Interviewer: The target is a putative flagellar protein from Rhodobacterales, or possibly one domain of it: MNSFAQAQRAYAPTQAPIKTARSTEYEVIARISHRMKRAMQQDDFPALAEALHENNKLWTTLAIDVGNPDNLLPDELRARIVYLADFTRQHSHKVMRKTETAVPLLEINAAILKGLKHEVSGK

The starting minibinder is: MAKEKLSKEELEVINKIFESFGFSEEEKEEFIELYKKTDLSVEFLRALFAQVEENAEIVAEGGKEIMFEIFRLAV

Co-folded model of the target and the binder:
């Protein structure tokens, strides 16, 4: 069930995979998350700062999209994403000041990826 | 990936949250069961609690709802 790579493979033996809007978001979030994690593991603060900036832009885009009155997502879910974007921005500030680690940011992204994987898996 | 038991450290942080936001016994049971369904670490729990607390204008009812909403998303 958690094997998202199978759902995202470009080719299956009997079917061509269909890329969805959620699968594209999954790839972007995963890439940024891996960059933050690598920078943390290498204790490479300039690389971490760059990844944090990209993560903030991602979450700002997500928050703008759910704030659009034409957005069809339930109001409850929209509010969650807006708050998480604000949390991400504030926590990134603390990481830049070196008073917190990026671990909570990685965990938020992982939770979003889990939800996106579930939606793409289509059960 | 759901947790079977909470660690001593997790229980300590959660109890501080309960005290700070004035959870009822029903709310405590709901939050613990919700948190156990997530993969979120005690470090995340601390970081979230600290930021909800720092935004004091939303502490009372808003703070409880934010805590529940975020953990519901992570399930």
């Amino acid at each position: 069930m958690n094997s998202f790579a199978q759902a995202q493979r470009a080719y299956a033996p009997t079917q061509a995979p269909i890329k969805t809007a959620r699968s594209t978001e999954y790839e972007v979030i995963a890439r940024i998350s891996h960059r933050m994690k690598r920078a943390m593991q290498q204790d490479d603060f300039p690389a971490l700062a760059e990844a944090l900036h990209e993560n903030n832009k991602l979450w700002t885009t997500l928050a703008i999209d759910v704030g659009n009155p034409d957005n069809l997502l339930p109001d409850e879910l929209r509010a969650r994403i807006v708050y998480l974007a604000d949390f991400t921005r504030q926590h990134s500030h603390k990481v830049m000041r070196k008073t917190e680690t990026a671990v909570p940011l990685l965990e938020i992204n992982a939770a979003i990826l889990k939800g996106l994987k579930h939606e793409v898996s289509g059960k | 990936m759901a947790k079977e038991k909470l660690s001593k450290e997790e229980l300590e942080v959660i109890n501080k949250i309960f005290e700070s936001f004035g959870f009822s016994e029903e709310e405590k049971e709901e939050f613990i069961e919700l948190y156990k369904k997530t993969d979120l670490s005690v470090e995340f729990l601390r970081a979230l609690f600290a930021q909800v607390e720092e935004n004091a204008e939303i502490v009372a009812e808003g703070g409880k709802e934010i805590m529940f909403e975020i953990f519901r998303l992570a399930v």

Designer: Every structure and outcome here is a prediction, and none rests on measured binding.

Interviewer: The first trial changes binder Glu43 to Gln and Glu69 to Arg. Glu43 hydrogen-bonds to target Thr101 and rests on Val103 and Pro104; Glu69 lies against target Arg80, with a backbone hydrogen bond. Is the variant stronger or weaker?

Designer: Weaker, by prediction, with no reliable bound structure. Placing an arginine beside the target's Arg80 could cause repulsion, though either mutation may be responsible.

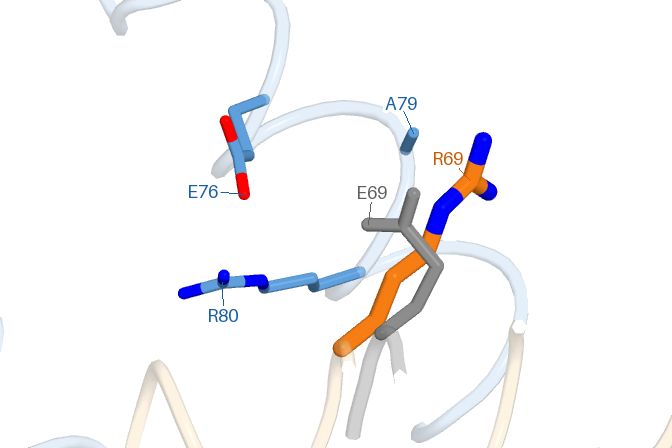
Glu69 to Arg near target Glu76, Ala79 and Arg80, with the old side chain gray, the new one orange and target residues blue. Each close-up shows one of several predicted models, with close polar atoms joined by dashes; the text follows the consensus of the predictions, so the two can differ.

Interviewer: Binder Met1 sits in a loop without lasting target contact. Should Met1 to Asp be avoided?

Designer: Yes, predicted binding drops, and the placement becomes uncertain. The contacts don't explain why.

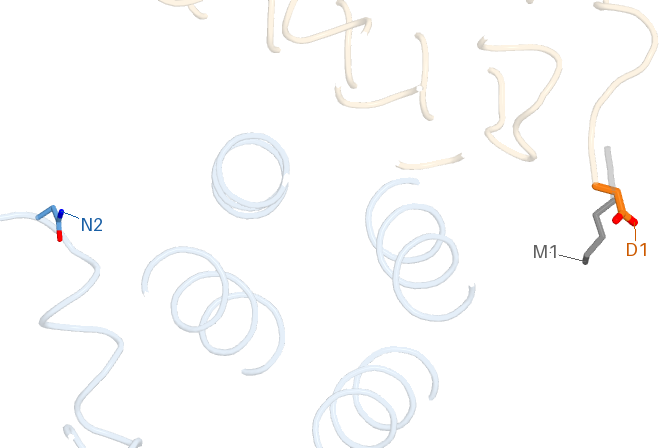
Met1 to Asp, with target Asn2.

Interviewer: Binder Leu40 rests against target Glu107, and Glu43 against Thr101, Val103 and Pro104. Is Leu40 to Val with Glu43 to Lys a gain or a loss?

Designer: Seemingly a loss, with no dependable complex predicted. Valine has less reach and lysine reverses a charge, but their effects can't be separated.

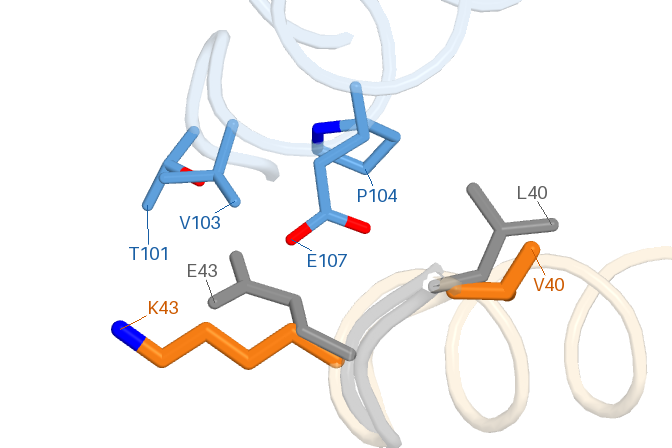
Leu40 to Val and Glu43 to Lys, overlaid on the earlier pose beside target Thr101, Val103, Pro104 and Glu107.

Interviewer: Binder Glu54, in helix 3, forms a salt bridge with target Lys94. Does Glu54 to Arg bind more strongly or more weakly?

Designer: Neither; it is predicted about on par, and isn't kept. Arg54 puts positive charge near Lys94, while binder Asn55 gains a hydrogen bond to target Tyr83 and binder Ile70 shifts from Tyr83 to Arg80. The bridge may be worth little, or those adjustments may compensate.

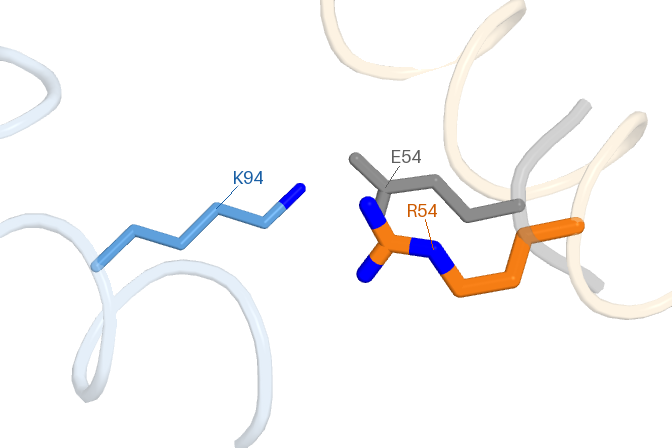
Glu54 to Arg, with target Lys94.

Interviewer: Take Glu43 to Met, Ile70 to Asp, Arg72 to Tyr and Val75 to Tyr. Binder Glu43 meets the target's Thr101 patch, Ile70 packs against Tyr83 and Leu84, and Arg72 and Val75 graze Arg80 and Lys114, respectively. Should this set be avoided?

Designer: Yes, modelled binding falls and no convincing arrangement emerges. I suspect Asp70, since burying a charge against hydrophobic side chains is costly, but this trial doesn't isolate it.

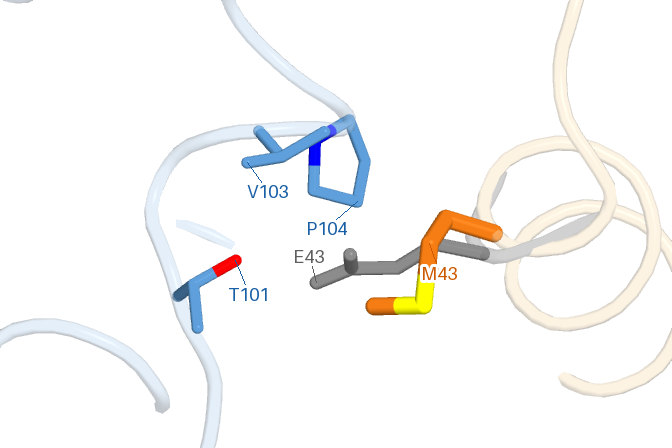
Glu43 to Met, overlaid on the earlier pose beside target Thr101, Val103 and Pro104.

Interviewer: Binder Asn55 only brushes target Gln90. Would you call Asn55 to His a gain or a loss?

Designer: A wash in the prediction, so it isn't kept. His55 skims target Asp86 and Gln90, and binder Leu73 loses contact with target Ile112. Position 55 seems too peripheral here for a ring to help.

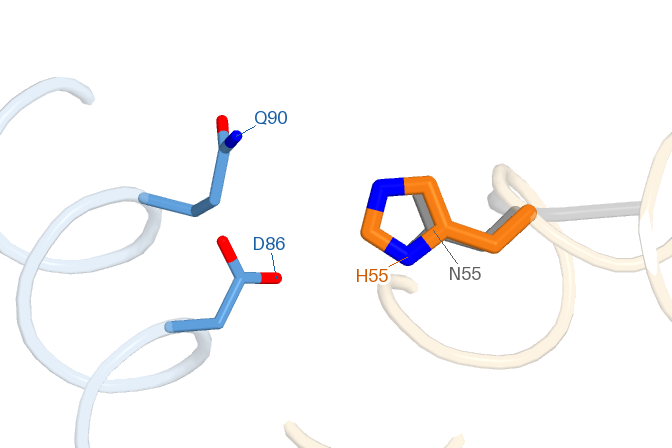
Asn55 to His, with target Asp86 and Gln90.

Interviewer: In helix 4, binder Leu73 nestles against target Arg80 and Ile112. Is Leu73 to Tyr stronger or weaker?

Designer: Predicted weaker, without a trustworthy placement. Tyrosine's rigid ring may not fit the space leucine occupies.

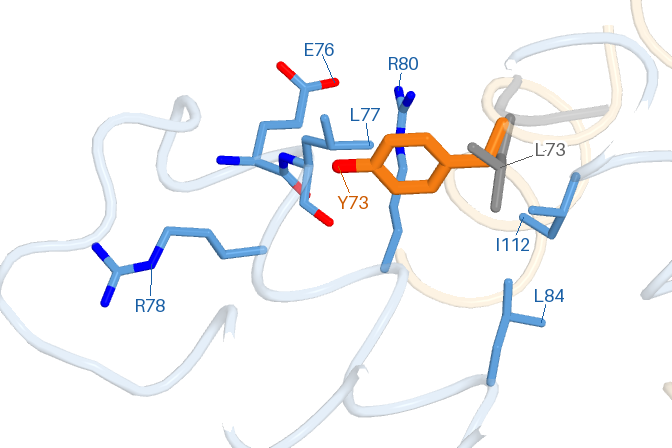
Leu73 to Tyr, overlaid on the earlier pose near target Leu77, Arg80, Leu84 and Ile112.

Interviewer: In helix 3, binder Gln51 lies against target Phe87 and Gln90. Should Gln51 to His be avoided?

Designer: No, it greatly boosts predicted binding and becomes the working design. His51 keeps those neighbors and also reaches target Tyr83 and Asp86. A flat, polar ring plausibly suits this mix of aromatic and polar side chains. Binder Asn55 gains a hydrogen bond to Gln90, while binder Glu43 loses its bond to Thr101 and most of its packing.

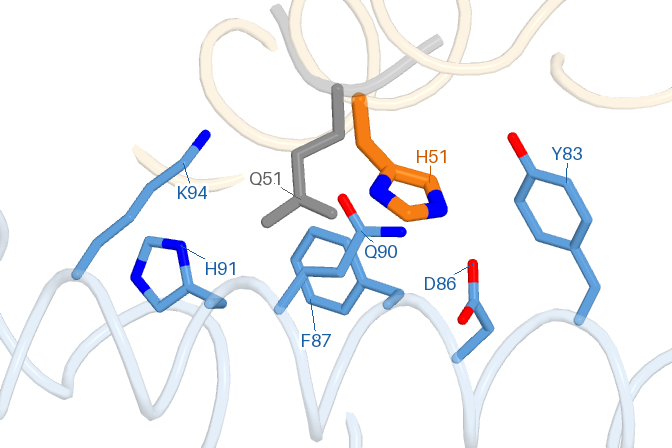
Gln51 to His, with target Tyr83, Asp86, Phe87 and Gln90.

Interviewer: Binder Glu43 now just grazes target Val103 and Pro104, and Gly22 has no regular target contact. Is Gly22 to Glu with Glu43 to Tyr a gain or a loss?

Designer: A predicted gain, and both join the working design. Tyr43 settles against Val103, although binder Ala74 loses a backbone hydrogen bond to target Lys114. A ring may cover valine better than a carboxylate does. Glu22 makes no steady contact, but could still contribute.

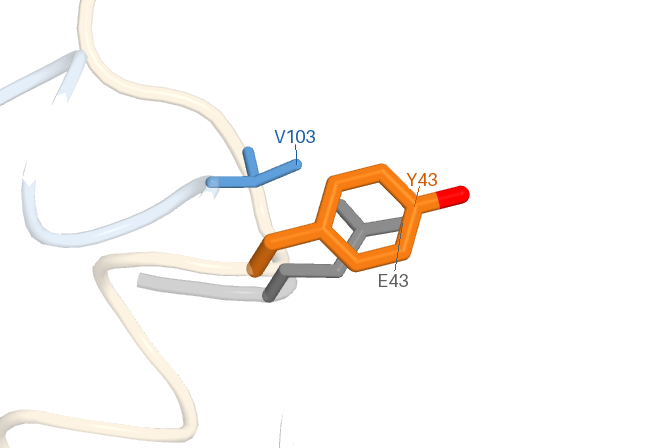
Glu43 to Tyr, with target Val103.

Interviewer: Binder Tyr43 covers target Val103, and His51 spans Tyr83, Asp86, Phe87 and Gln90. With Tyr43 to Glu and His51 to Gln, is the variant stronger or weaker than the working design?

Designer: Much weaker, as computed. Glu43 recovers its packing and Thr101 hydrogen bond but approaches the like-charged target Glu100. Gln51 bonds to Phe87's backbone yet loses Tyr83 and Asp86. The added hydrogen bonds apparently don't replace what the rings provide.

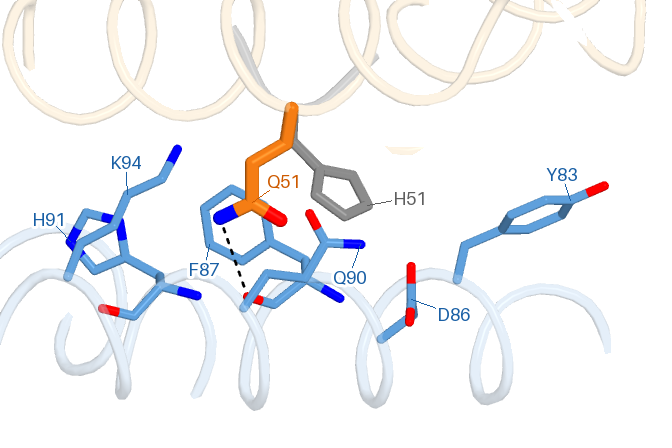
His51 to Gln, with target Tyr83, Asp86, Phe87 and Gln90.

Interviewer: Consider Tyr43 to His, Val52 to Arg, Ile70 to Val and Leu73 to Val. On the target, Tyr43 touches Val103, Val52 skims Tyr83, Ile70 meets Arg80 and Leu84, and Leu73 meets Leu77 and Ile112. Should these be avoided?

Designer: As a set, yes; predicted binding drops sharply. His43 keeps Val103, Arg52 reaches Tyr83, Val70 lies against Tyr83 and Leu84, and Val73 trades its partners for Arg80. Binder His51 gains hydrogen bonds to target Tyr83 and Asp86. Even so, the shorter valines may leave the hydrophobic surface underfilled.

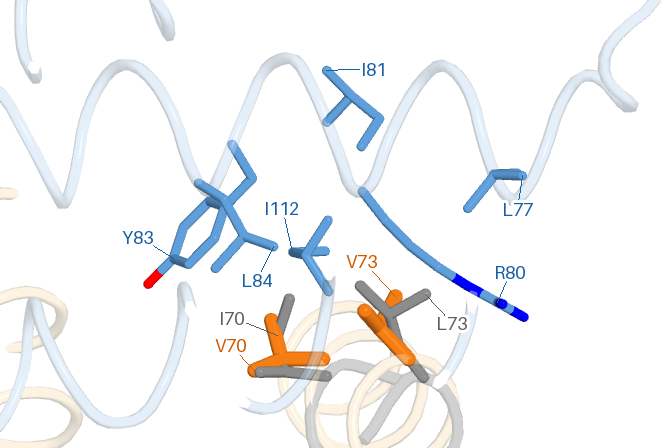
Ile70 to Val and Leu73 to Val, with target Leu77, Arg80, Tyr83, Leu84 and Ile112.

Interviewer: What about Tyr43 to Asn with His51 to Gln, replacing the binder's rings on target Val103 and around Phe87? Gain or loss?

Designer: A large predicted loss, with no settled complex. Amides probably cover these surfaces less well, though I can't divide the effect between them.

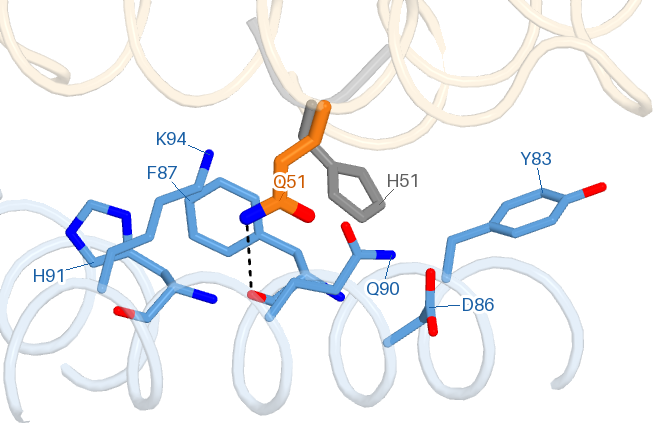
His51 to Gln, with target Tyr83, Asp86, Phe87 and Gln90.

Interviewer: Binder Lys37 has no steady target contact, and Val75 brushes target Lys114 and His118. Is Lys37 to Gln with Val75 to Thr stronger or weaker?

Designer: Weaker in the model. Gln37 stays clear of the target and Thr75 still brushes Lys114, so the contacts offer little explanation.

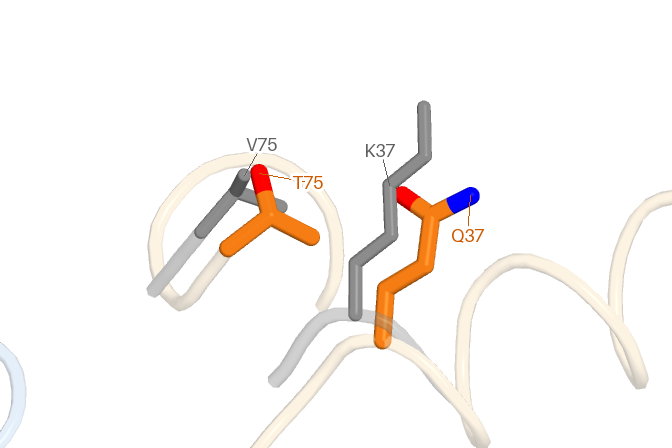
Lys37 to Gln and Val75 to Thr, with no target residue close enough to draw.

Interviewer: Binder Ser41 hydrogen-bonds to target Glu107 through backbone and side chain, and Ile66 rests on target Tyr83. Should Ser41 to Arg with Ile66 to Tyr be avoided?

Designer: Yes, expected binding falls steeply and the docking is uncertain. Arginine complements Glu107's charge but may spoil serine's close fit, or Tyr66 may crowd Tyr83.

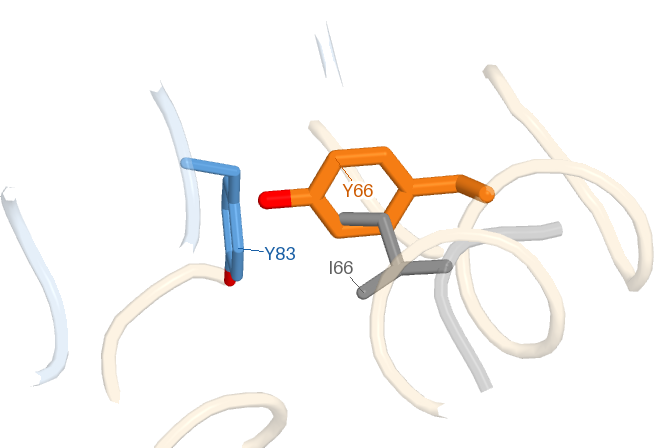
Ile66 to Tyr, overlaid on the earlier pose beside target Tyr83.

Interviewer: Binder Ser20, in helix 1, has no lasting target contact. Is Ser20 to Ala a gain or a loss?

Designer: A computed loss. Ala20 makes no steady contact either, so the effect is presumably indirect. Binder Tyr43 and Leu73 gain packing, but binder Phe44 leaves target Phe87, and binder Asp39 loses a salt bridge with target Lys114.

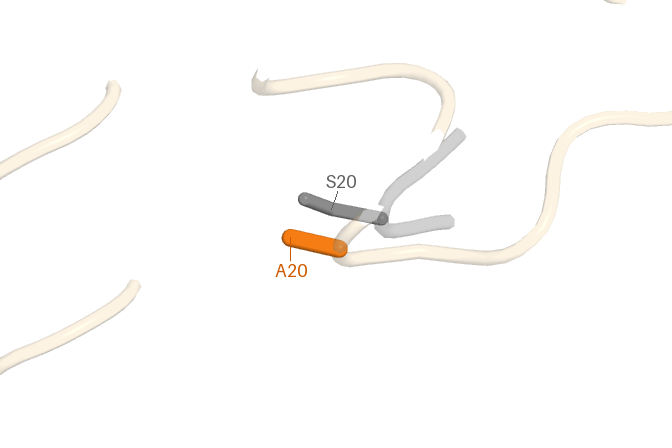
Ser20 to Ala, with no target residue close enough to draw.

Interviewer: Binder Leu40 leans on target Glu107, and Ile66 on Tyr83. Is Leu40 to His with Ile66 to Leu stronger or weaker?

Designer: Predicted far weaker, although His40 adds a hydrogen bond to Glu107 and Leu66 still meets Tyr83. Binder Phe44 again leaves target Phe87, now touching Glu107. That aromatic pairing may matter more than the new bond.

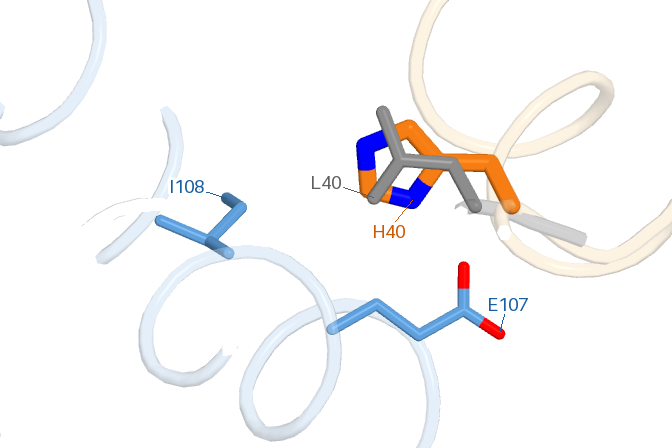
Leu40 to His, with target Glu107 and Ile108.

Interviewer: Take Ser41 to Pro, Tyr43 to Gln, Ile70 to Val and Ala74 to Val. On the target, Ser41 bonds to Glu107, Tyr43 covers Val103, Ile70 meets Arg80 and Leu84, and Ala74 skims Ala111 and Lys114. Should these be avoided?

Designer: Together, yes; modelled binding drops heavily, with no credible bound structure. Proline has neither a backbone NH nor a hydroxyl to offer Glu107, which is one possible cause among several.

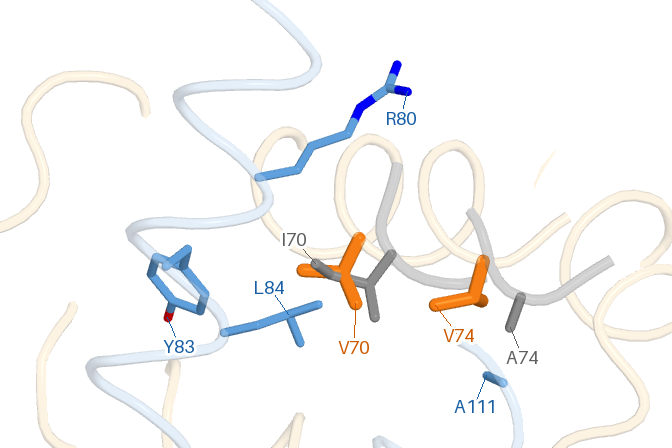
Ile70 to Val and Ala74 to Val, with target Arg80, Tyr83, Leu84 and Ala111.

Interviewer: Now Lys5 to Glu, Ile17 to Val, Phe21 to Leu and Glu69 to Asp. Of these binder residues, only Glu69 steadily touches the target, at Arg80. Gain or loss?

Designer: A predicted gain, and all four enter the working design. Asp69 keeps the packing and adds a salt bridge with Arg80, perhaps because the shorter side chain positions its carboxylate better. The others make no steady contact but may help through the binder's fold or charge.

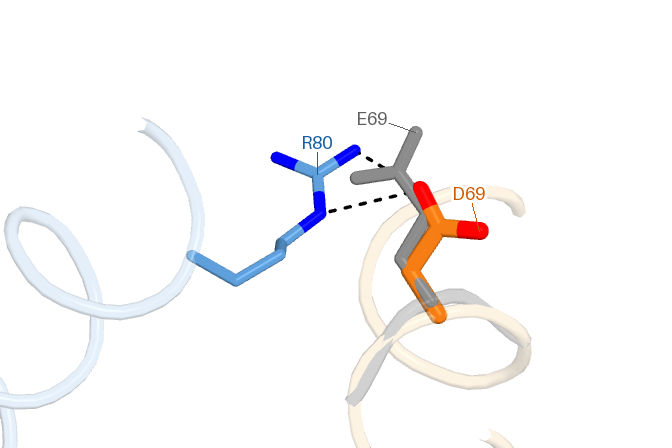
Glu69 to Asp, with target Arg80.

Interviewer: Binder His51 still spans target Tyr83, Asp86, Phe87 and Gln90. Is His51 to Gln, alone, stronger or weaker?

Designer: Far weaker, by prediction. Gln51 keeps Phe87 and Gln90 and bonds to Phe87's backbone, but loses Tyr83 and Asp86. Binder Leu48 moving onto Tyr83 doesn't compensate. This isolates histidine's contribution, which probably comes from its broader coverage.

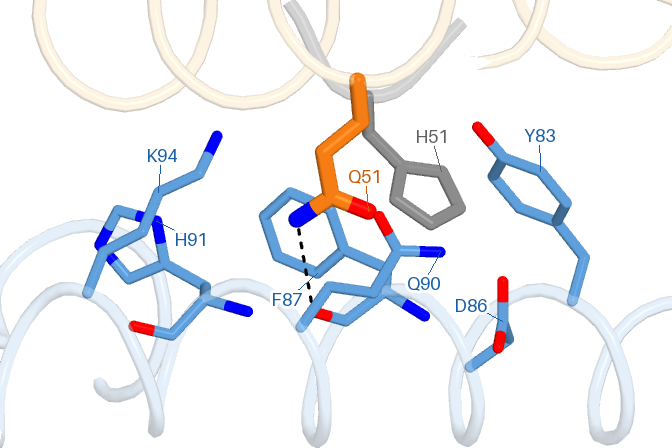
His51 to Gln, with target Tyr83, Asp86, Phe87 and Gln90.

Interviewer: Which design is best overall?

Designer: The working design, which has a confidently modelled interface and is predicted to bind far better than the start. It carries Lys5 to Glu, Ile17 to Val, Phe21 to Leu, Gly22 to Glu, Glu43 to Tyr, Gln51 to His and Glu69 to Asp: MAKEELSKEELEVINKVFESLEFSEEEKEEFIELYKKTDLSVYFLRALFAHVEENAEIVAEGGKEIMFDIFRLAV

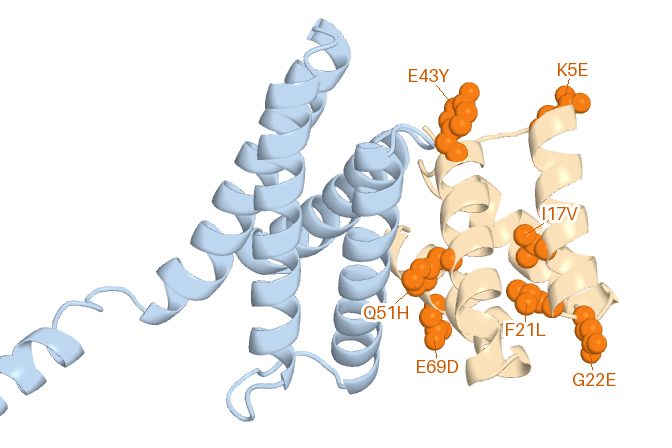
The final complex, with the target pale blue, the binder pale orange and side chains that differ from the start as orange spheres.

Interviewer: What does this target want from a binder?

Designer: The predictions most clearly favor histidine at binder position 51, across target Tyr83, Asp86, Phe87 and Gln90. Beside it, binder Phe44 and Ala47 cover target Phe87 and Pro104, and Ile66 and Ile70 supply hydrophobic packing on Tyr83 and Leu84. Binder Leu40 and Ser41 hold target Glu107. Tyrosine at 43 against target Val103 and aspartate at 69 against target Arg80 also look favorable, though each arrives with other mutations. Binder positions 54 and 55 tolerate the substitutions tried.

The predictions disfavor glutamine at 51 and tyrosine at 73. Less certainly, they argue against positive charge at 69, a charged or smaller residue at 70, replacing Ser41, and anything that pulls Phe44 off target Phe87. Against this target, well-fitted packing appears to count for more than an extra hydrogen bond.